Student: The target is thioredoxin, with this sequence: MSAGGNCGACKQPLWPDQVLELTDQSFAAHTGRSDLPVLVDFWASWCGPCKMMAPQFEQAAKDWRGKVRFAKLNTEQAQGPASQFGIRSIPTMILFQNGREVARQSGAMNQAQISQWLQSKGIR

The starting binder is a nanobody: DVQLVESGGGLVQPGGSLRLSCAASESVLSEWDVAWYRQGPGEQRELVAVIMISGILYYADSVKGRFTISRDNAKNMVYLLMSNLRPEDTAVYYCNRIPRGPWGQGTQVTVSS

Here is the predicted structure of the unmutated complex.
């Protein structure tokens, strides 16, 4: 029998106040098996606009707790998903529902802009 | 995958200049953030400079003020103009997109001491 059932579907680590860090290995399960939309920030440590956006993204994650799961992917360390989804510049946010990309936005956004963007995509 | 080809390396005296070129197999360089990296003898590959689609530039502290990254969209080229070269700049130089794709062969820059 399967050991303990589908742990990814049922028992994710706490989706916390803060943003979950994804890897090549964890990306598909977290975006594909989420019962809530997942917003992923594709970033890199050398990227000034990415670093300016990070605290804004974290605040938006708190604002949207229970409605949208927030995650980030370091494109220097995890190249698979960035290539799969055709990331051409950073920062880029992609909104996933049921493992499918439903929207994306390139360029840094502040907390209010992130919230307005999510609302414009019908998230509530 | 789109292949990037580096060129323009060579032997140069300290204080000299070289311009490296980064070409793509397809006309896509204007659509990517593009970076130059280098790897010196016995060292890890390090990021040198980035030109973003937005026009924002990044330079490593070791090259700031001496190197200039630029893009010519009409020619589908990215350049690294290296001025006031030092022996420490000796390395194989690579360009790549951001996020990184496959590495090319690179181009050797040797600054004679």
């Amino acid at each position: 029998m399967s050991a303990g059932g589908n742990c990814g579907a049922c028992k994710q680590p706490l989706w916390p106040d803060q943003v979950l860090e994804l890897t090549d290995q964890s990306f598909a399960a977290h975006t594909g098996r989420s019962d809530l939309p997942v917003l992923v920030d594709f970033w890199a440590s050398w990227c000034g606009p990415c670093k300016m956006m990070a605290p804004q993204f974290e605040q938006a994650a708190k604002d949207w707790r229970g409605k949208v799961r927030f995650a980030k992917l370091n494109t220097e360390q995890a190249q698979g998903p960035a290539s799969q989804f055709g990331i051409r510049s950073i920062p880029t946010m992609i909104l996933f529902q049921n493992g499918r990309e439903v929207a994306r936005q390139s360029g840094a956004m502040n907390q209010a802009q992130i919230s307005q963007w999510l609302q414009s995509k019908g998230i509530r | 995958d789109v292949q990037l080809v580096e060129s323009g390396g060579g032997l140069v005296q300290p204080g000299g200049s070289l311009r490296l070129s980064c070409a793509a197999s397809e006309s896509v360089l204007s659509e990517w953030d593009v970076a130059w990296y280098r790897q010196g003898p016995g060292e890890q590959r390090e990021l040198v400079a980035v030109i973003m689609i937005s026009g924002i530039l990044y330079y490593a502290d070791s090259v700031k003020g001496r190197f200039t990254i630029s893009r010519d969209n009409a020619k589908n080229m990215v350049y690294l103009l290296m001025s006031n070269l030092r022996p420490e700049d000796t390395a194989v130089y690579y360009c790549n997109r951001i996020p990184r794709g496959p590495w090319g062969q690179g181009t050797q820059v040797t600054v004679s001491s």

How does it sit on the target?

Tutor: All the structures and binding outcomes here are computer predictions, not measurements. With residues numbered sequentially along each chain, the binder's CDR1 meets a target loop. Glu31 forms a salt bridge with target Arg88, and Trp32 rests against that arginine. Binder Asp33 touches Ser89 and hydrogen-bonds to the backbone at Arg88 and Ile90.

The target's Trp46 is surrounded by the binder's framework Leu47, CDR2 Val50 and Tyr58, and CDR3 Ile98, which also reaches Ile90. Binder Ile53 lies against Ser89, Pro99 against Ala82 and Ile87, and Arg100 pairs with Glu76. Substitutions are always in the binder, and each design is compared with the template, the best design so far.

Student: What does p.Arg100Pro do in CDR3?

Tutor: The calculation is indifferent to it, so the template stays. Arg100 has a salt bridge with target Glu76 and a hydrogen bond to its backbone, while proline makes no lasting contact. Those bonds may be worth little, or proline may compensate in some other way.

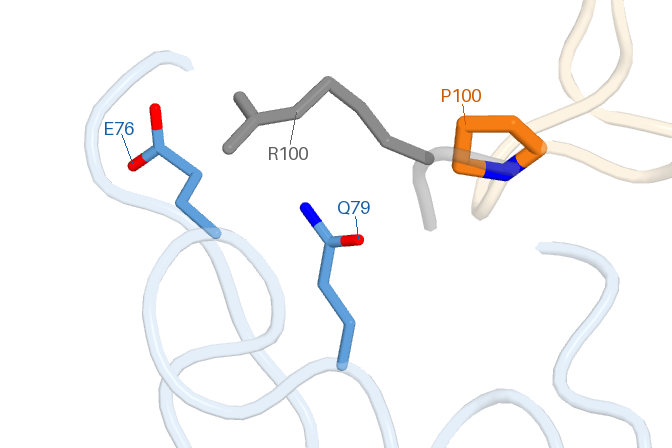
The p.Arg100Pro site near target Glu76 and Gln79, with the old side chain gray, the new one orange and target residues blue. The close-ups each come from a single predicted structure, whose polar contacts are dashed; the description keeps to bonds found in a majority of the models.

Student: And p.Met52Gln, in CDR2?

Tutor: It is strongly favored by the calculation and becomes the template. Methionine only grazes target Trp46, Cys47 and Ile90. Glutamine settles against Trp46 and hydrogen-bonds to the backbone of Ile90. It has a similar reach but ends in an amide, which probably lets it satisfy a polar backbone group as methionine cannot.

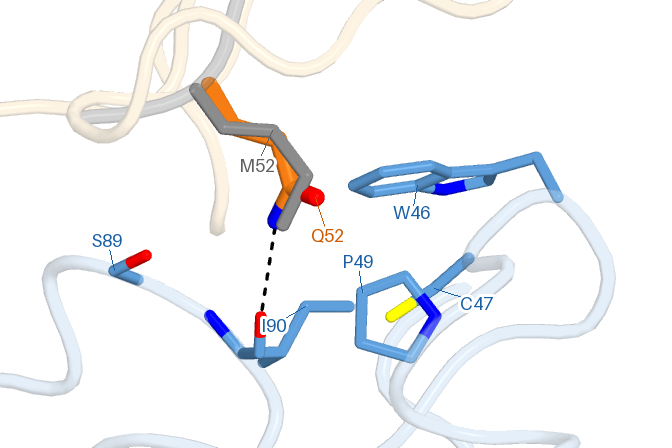
The p.Met52Gln site with target Trp46, Cys47, Pro49, Ser89 and Ile90.

Student: What about p.Leu29Phe, in CDR1?

Tutor: The calculation neither favors nor disfavors it, and leucine stays. Neither side chain keeps any contact with the target, so the larger ring seems to have nothing to work with.

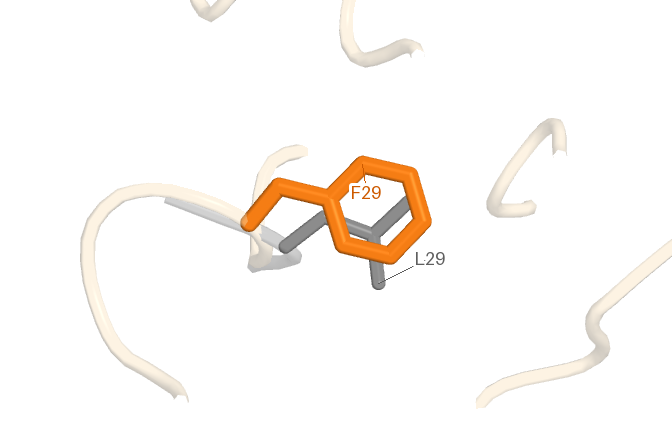
The p.Leu29Phe site, with no target residue close enough to be drawn.

Student: What happens to p.Arg100Pro with Gln52 in place?

Tutor: This time it is favored by the calculation, and it joins the template. In this background Arg100 leans on target Gln79 and hydrogen-bonds to it, instead of pairing with Glu76. Proline keeps only the packing. The contacts don't explain the gain, though proline may usefully stiffen the loop. The same substitution can fare differently in different templates.

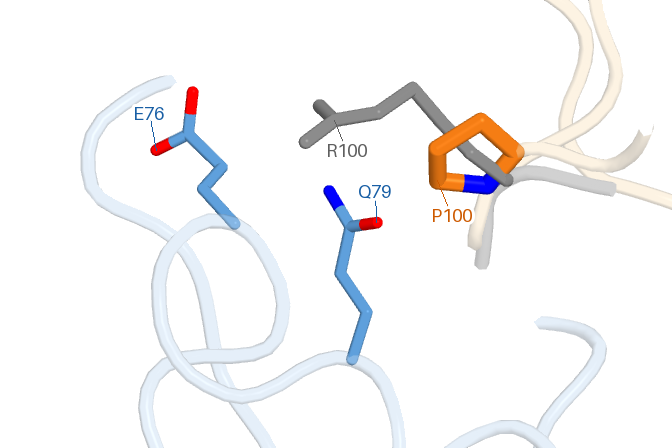
The p.Arg100Pro site beside target Glu76 and Gln79.

Student: Suppose p.Gln52Met comes with p.Tyr58His, both in CDR2?

Tutor: The calculation strongly disfavors the pair, and the template stands. Met52 touches target Pro49, giving up Trp46 and the bond to Ile90, while His58 still meets Trp46. Binder Asp33 loses a hydrogen bond to Ser89, although Ile98 gains contact with Ile90 and Pro99 with Thr75. Losing glutamine is a likely cause, given the earlier design, but histidine may contribute.

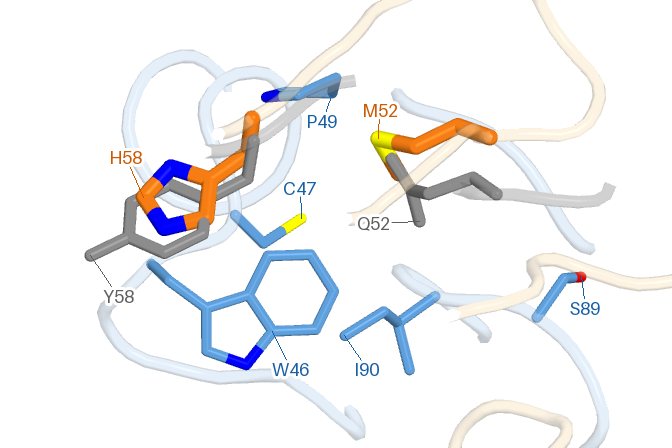
The p.Gln52Met and p.Tyr58His sites with target Trp46, Cys47, Pro49, Ser89 and Ile90.

Student: How about p.Tyr58Gly with p.Pro100Leu?

Tutor: This design is strongly disfavored by the calculation and is dropped. It has no reliable placement on the target, so its contacts can't be described. Glycine removes the ring that lies against target Trp46, and leucine replaces the proline beside Gln79. Either could matter.

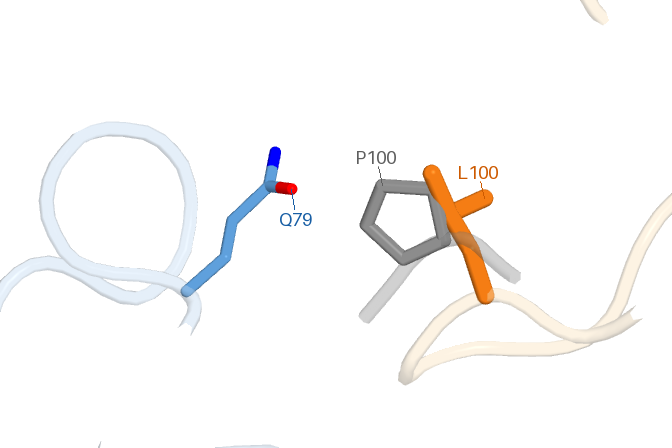
The p.Pro100Leu site near target Gln79.

Student: And p.Tyr58Met alone?

Tutor: The calculation strongly disfavors it, so tyrosine stays. Methionine still touches target Trp46 and even reaches Cys47. Touching more residues is evidently not enough. A flexible chain probably matches tryptophan's broad surface less well than a flat, rigid ring does.

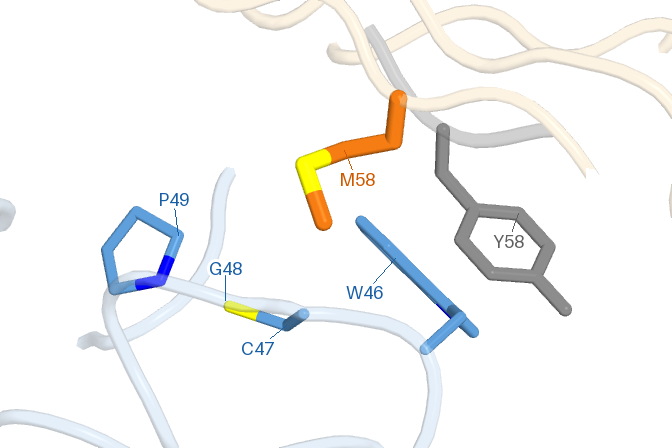
The p.Tyr58Met site with target Trp46, Cys47, Gly48 and Pro49.

Student: What does p.Pro100Thr do?

Tutor: It comes out level in the calculation, and the template keeps proline. Threonine hydrogen-bonds to target Gln79 where proline simply rests against it. Either compact residue seems acceptable, so proline's rigidity is not essential.

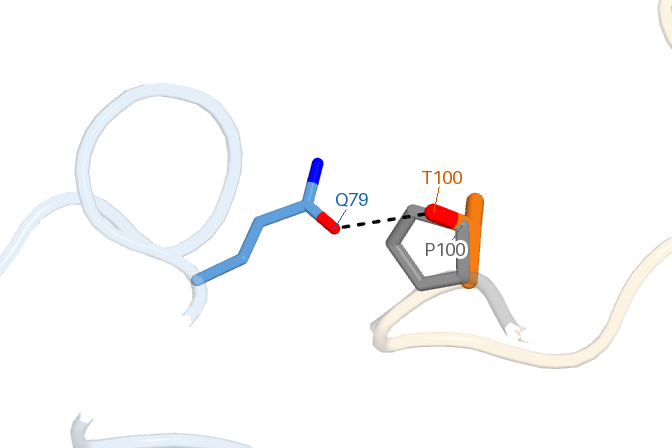
The p.Pro100Thr site beside target Gln79.

Student: How does p.Tyr58Leu fare?

Tutor: It is strongly disfavored by the calculation and is not kept. Tyrosine lies against target Trp46, whereas with leucine the binder finds no dependable position. Leucine is hydrophobic but branched and shorter, which suggests that shape matters here as well as oiliness.

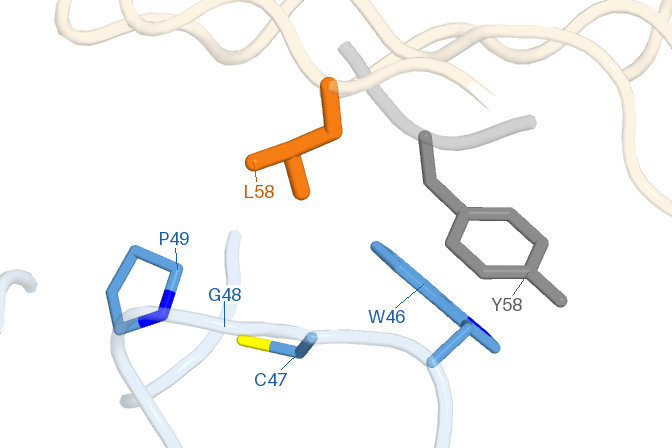
The p.Tyr58Leu site with target Trp46, Cys47, Gly48 and Pro49.

Student: What about p.Gln52Ile together with p.Tyr58Ala?

Tutor: The calculation strongly disfavors them, leaving the template unchanged. Again, how the binder sits is uncertain. Isoleucine lacks the amide that bonds to target Ile90, and alanine offers little surface to Trp46. Both losses could hurt, and this design can't separate them.

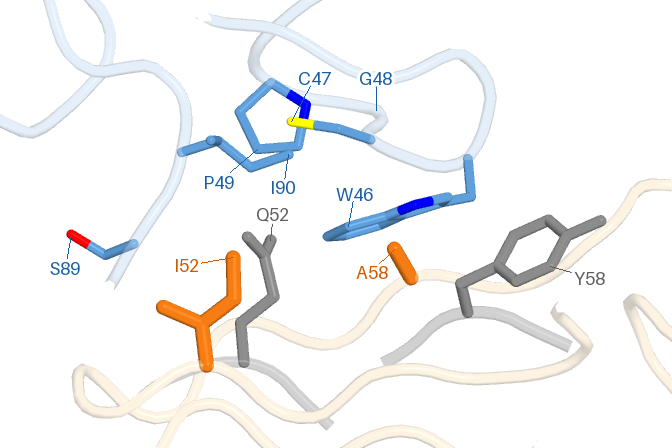
The p.Gln52Ile and p.Tyr58Ala sites with target Trp46, Cys47, Gly48, Pro49, Ser89 and Ile90.

Student: And p.Ile56Thr in CDR2 with p.Pro99Val in CDR3?

Tutor: Together they are strongly favored by the calculation, and both enter the template. Thr56 touches target Pro49, as isoleucine does. Val99 keeps proline's contacts with Ala82 and Ile87 and adds Ser83. Binder Ile98 gains contact with Ile90, while Asp33 loses its bond to Ser89 and Pro100 leaves Gln79.

Valine may fit better where the target's helix meets its loop, and threonine may suit a partly exposed position. Neither is seen alone, so the credit belongs to the pair.

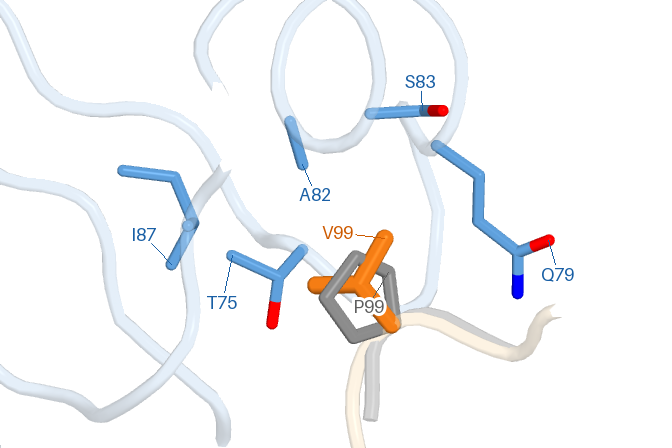
The p.Pro99Val site with target Thr75, Gln79, Ala82, Ser83 and Ile87.

Student: What does p.Tyr58Leu do in this template?

Tutor: It is disfavored by the calculation, though less severely than before, and tyrosine remains. Leucine now touches target Trp46 and binder Asp33 regains its bond to Ser89, but Thr56 loses Pro49. The rest of this interface may cushion the loss of the ring without making up for it.

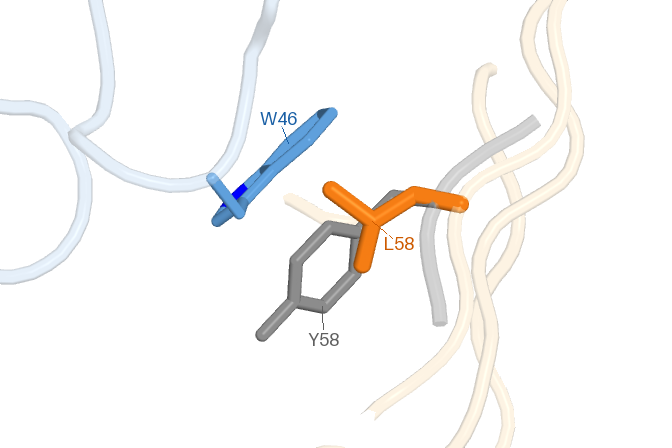
The p.Tyr58Leu site beside target Trp46.

Student: And p.Tyr58Phe?

Tutor: The calculation rates it about equal to the template, which stays. Phenylalanine lies against target Trp46 just as tyrosine does. It lacks only the hydroxyl, so the six-membered aromatic ring appears to be the useful part.

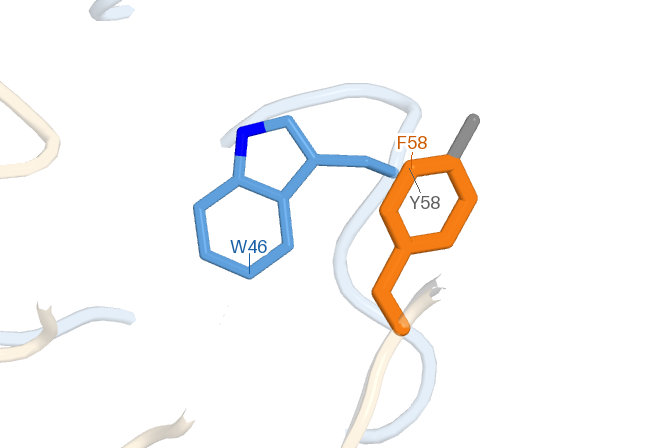
The p.Tyr58Phe site beside target Trp46.

Student: What about p.Gln52Ala with p.Tyr58His?

Tutor: That combination is strongly disfavored by the calculation and is set aside. Alanine holds no contact, forfeiting both target Trp46 and the backbone bond to Ile90. His58 still meets Trp46, but with a smaller, more polar ring than tyrosine's. The blame can't be divided between them.

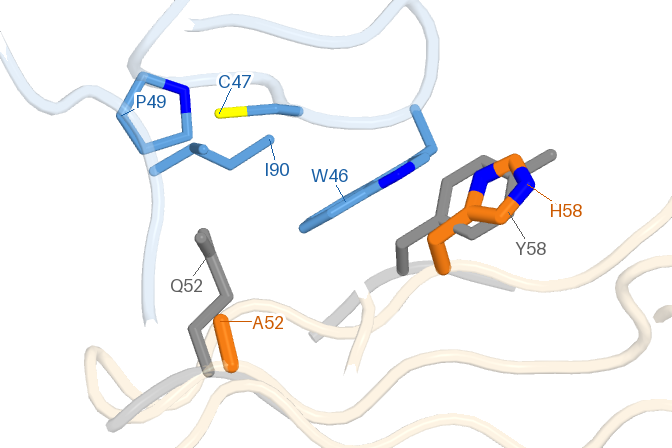
The p.Gln52Ala and p.Tyr58His sites with target Trp46, Cys47, Pro49 and Ile90.

Student: How does p.Ile98Thr fare in CDR3?

Tutor: The calculation shows no real preference, so isoleucine stays. Threonine keeps target Trp46 but loses Ile90. Meanwhile binder Asp33 gains contact with Trp46 and a hydrogen bond to Ser89, and Pro100 returns to Gln79. These adjustments may offset the smaller hydrophobic surface.

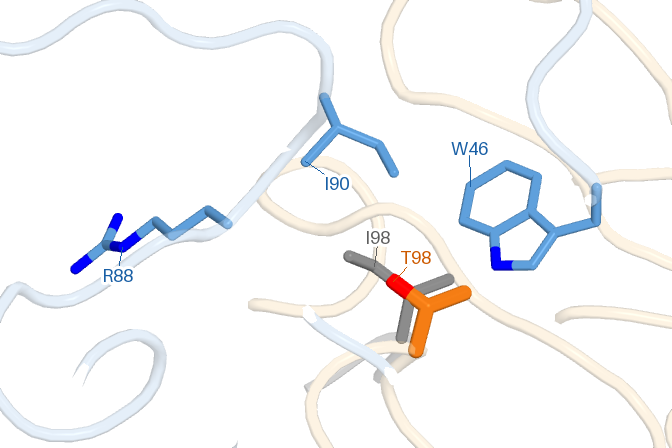
The p.Ile98Thr site with target Trp46, Arg88 and Ile90.

Student: And p.Tyr58His with p.Ile98Phe?

Tutor: The calculation disfavors this design, and it isn't adopted. His58 still touches target Trp46. Phe98 keeps Trp46 and Ile90 and adds Ala44 and Glu76, while binder Asp33 gains its bond to Ser89. The extra contacts don't explain the decline. Histidine may be a poor stand-in for tyrosine, or phenylalanine may crowd the site.

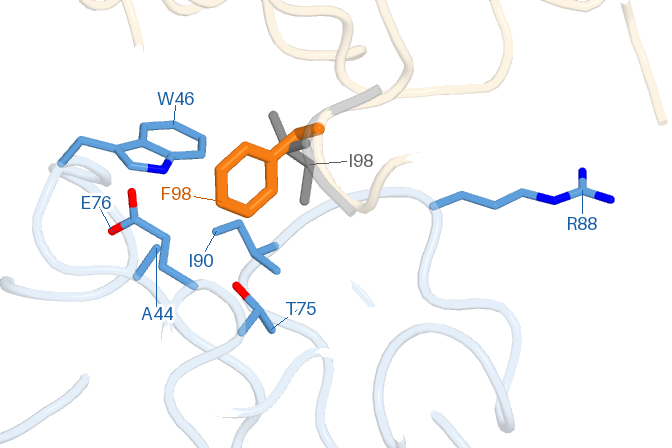
The p.Ile98Phe site with target Ala44, Trp46, Thr75, Glu76, Arg88 and Ile90.

Student: Which design is best overall?

Tutor: The one carrying p.Met52Gln, p.Ile56Thr, p.Pro99Val and p.Arg100Pro. It is strongly favored over the start by the calculation, and its interface is predicted with confidence.

Its sequence is: DVQLVESGGGLVQPGGSLRLSCAASESVLSEWDVAWYRQGPGEQRELVAVIQISGTLYYADSVKGRFTISRDNAKNMVYLLMSNLRPEDTAVYYCNRIVPGPWGQGTQVTVSS

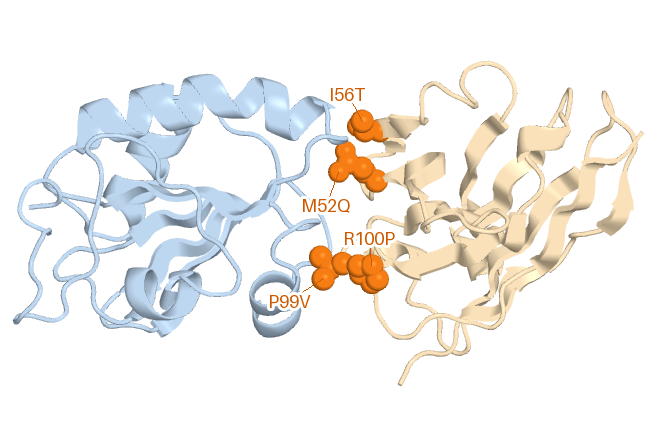
The whole final complex, with the target pale blue, the binder pale orange and side chains that differ from the start as orange spheres.

Student: So what does this target want from a binder?

Tutor: The predictions favor enclosing target Trp46 while hydrogen-bonding to the backbone of the loop from Arg88 to Ile90. At binder position 58 they favor tyrosine or phenylalanine against the tryptophan. At 52 they favor glutamine, which both touches Trp46 and bonds to Ile90. Position 98 accepts isoleucine or threonine. Val99, against target Ala82, Ser83 and Ile87, is favored as a pair with Thr56, against Pro49. Position 100 does equally well with proline or threonine and need not supply a salt bridge.

Binder Glu31, Trp32, Asp33 and Ile53 hold the target loop, and Leu47 and Val50 help surround Trp46, but none is varied, so their ideal side chains are unknown.

The predictions argue against methionine or leucine at 58, and against giving up Gln52. Every design with histidine, alanine or glycine at 58 is also disfavored, though each carries a second substitution. Above all, extra contacts alone are no reason to expect tighter binding.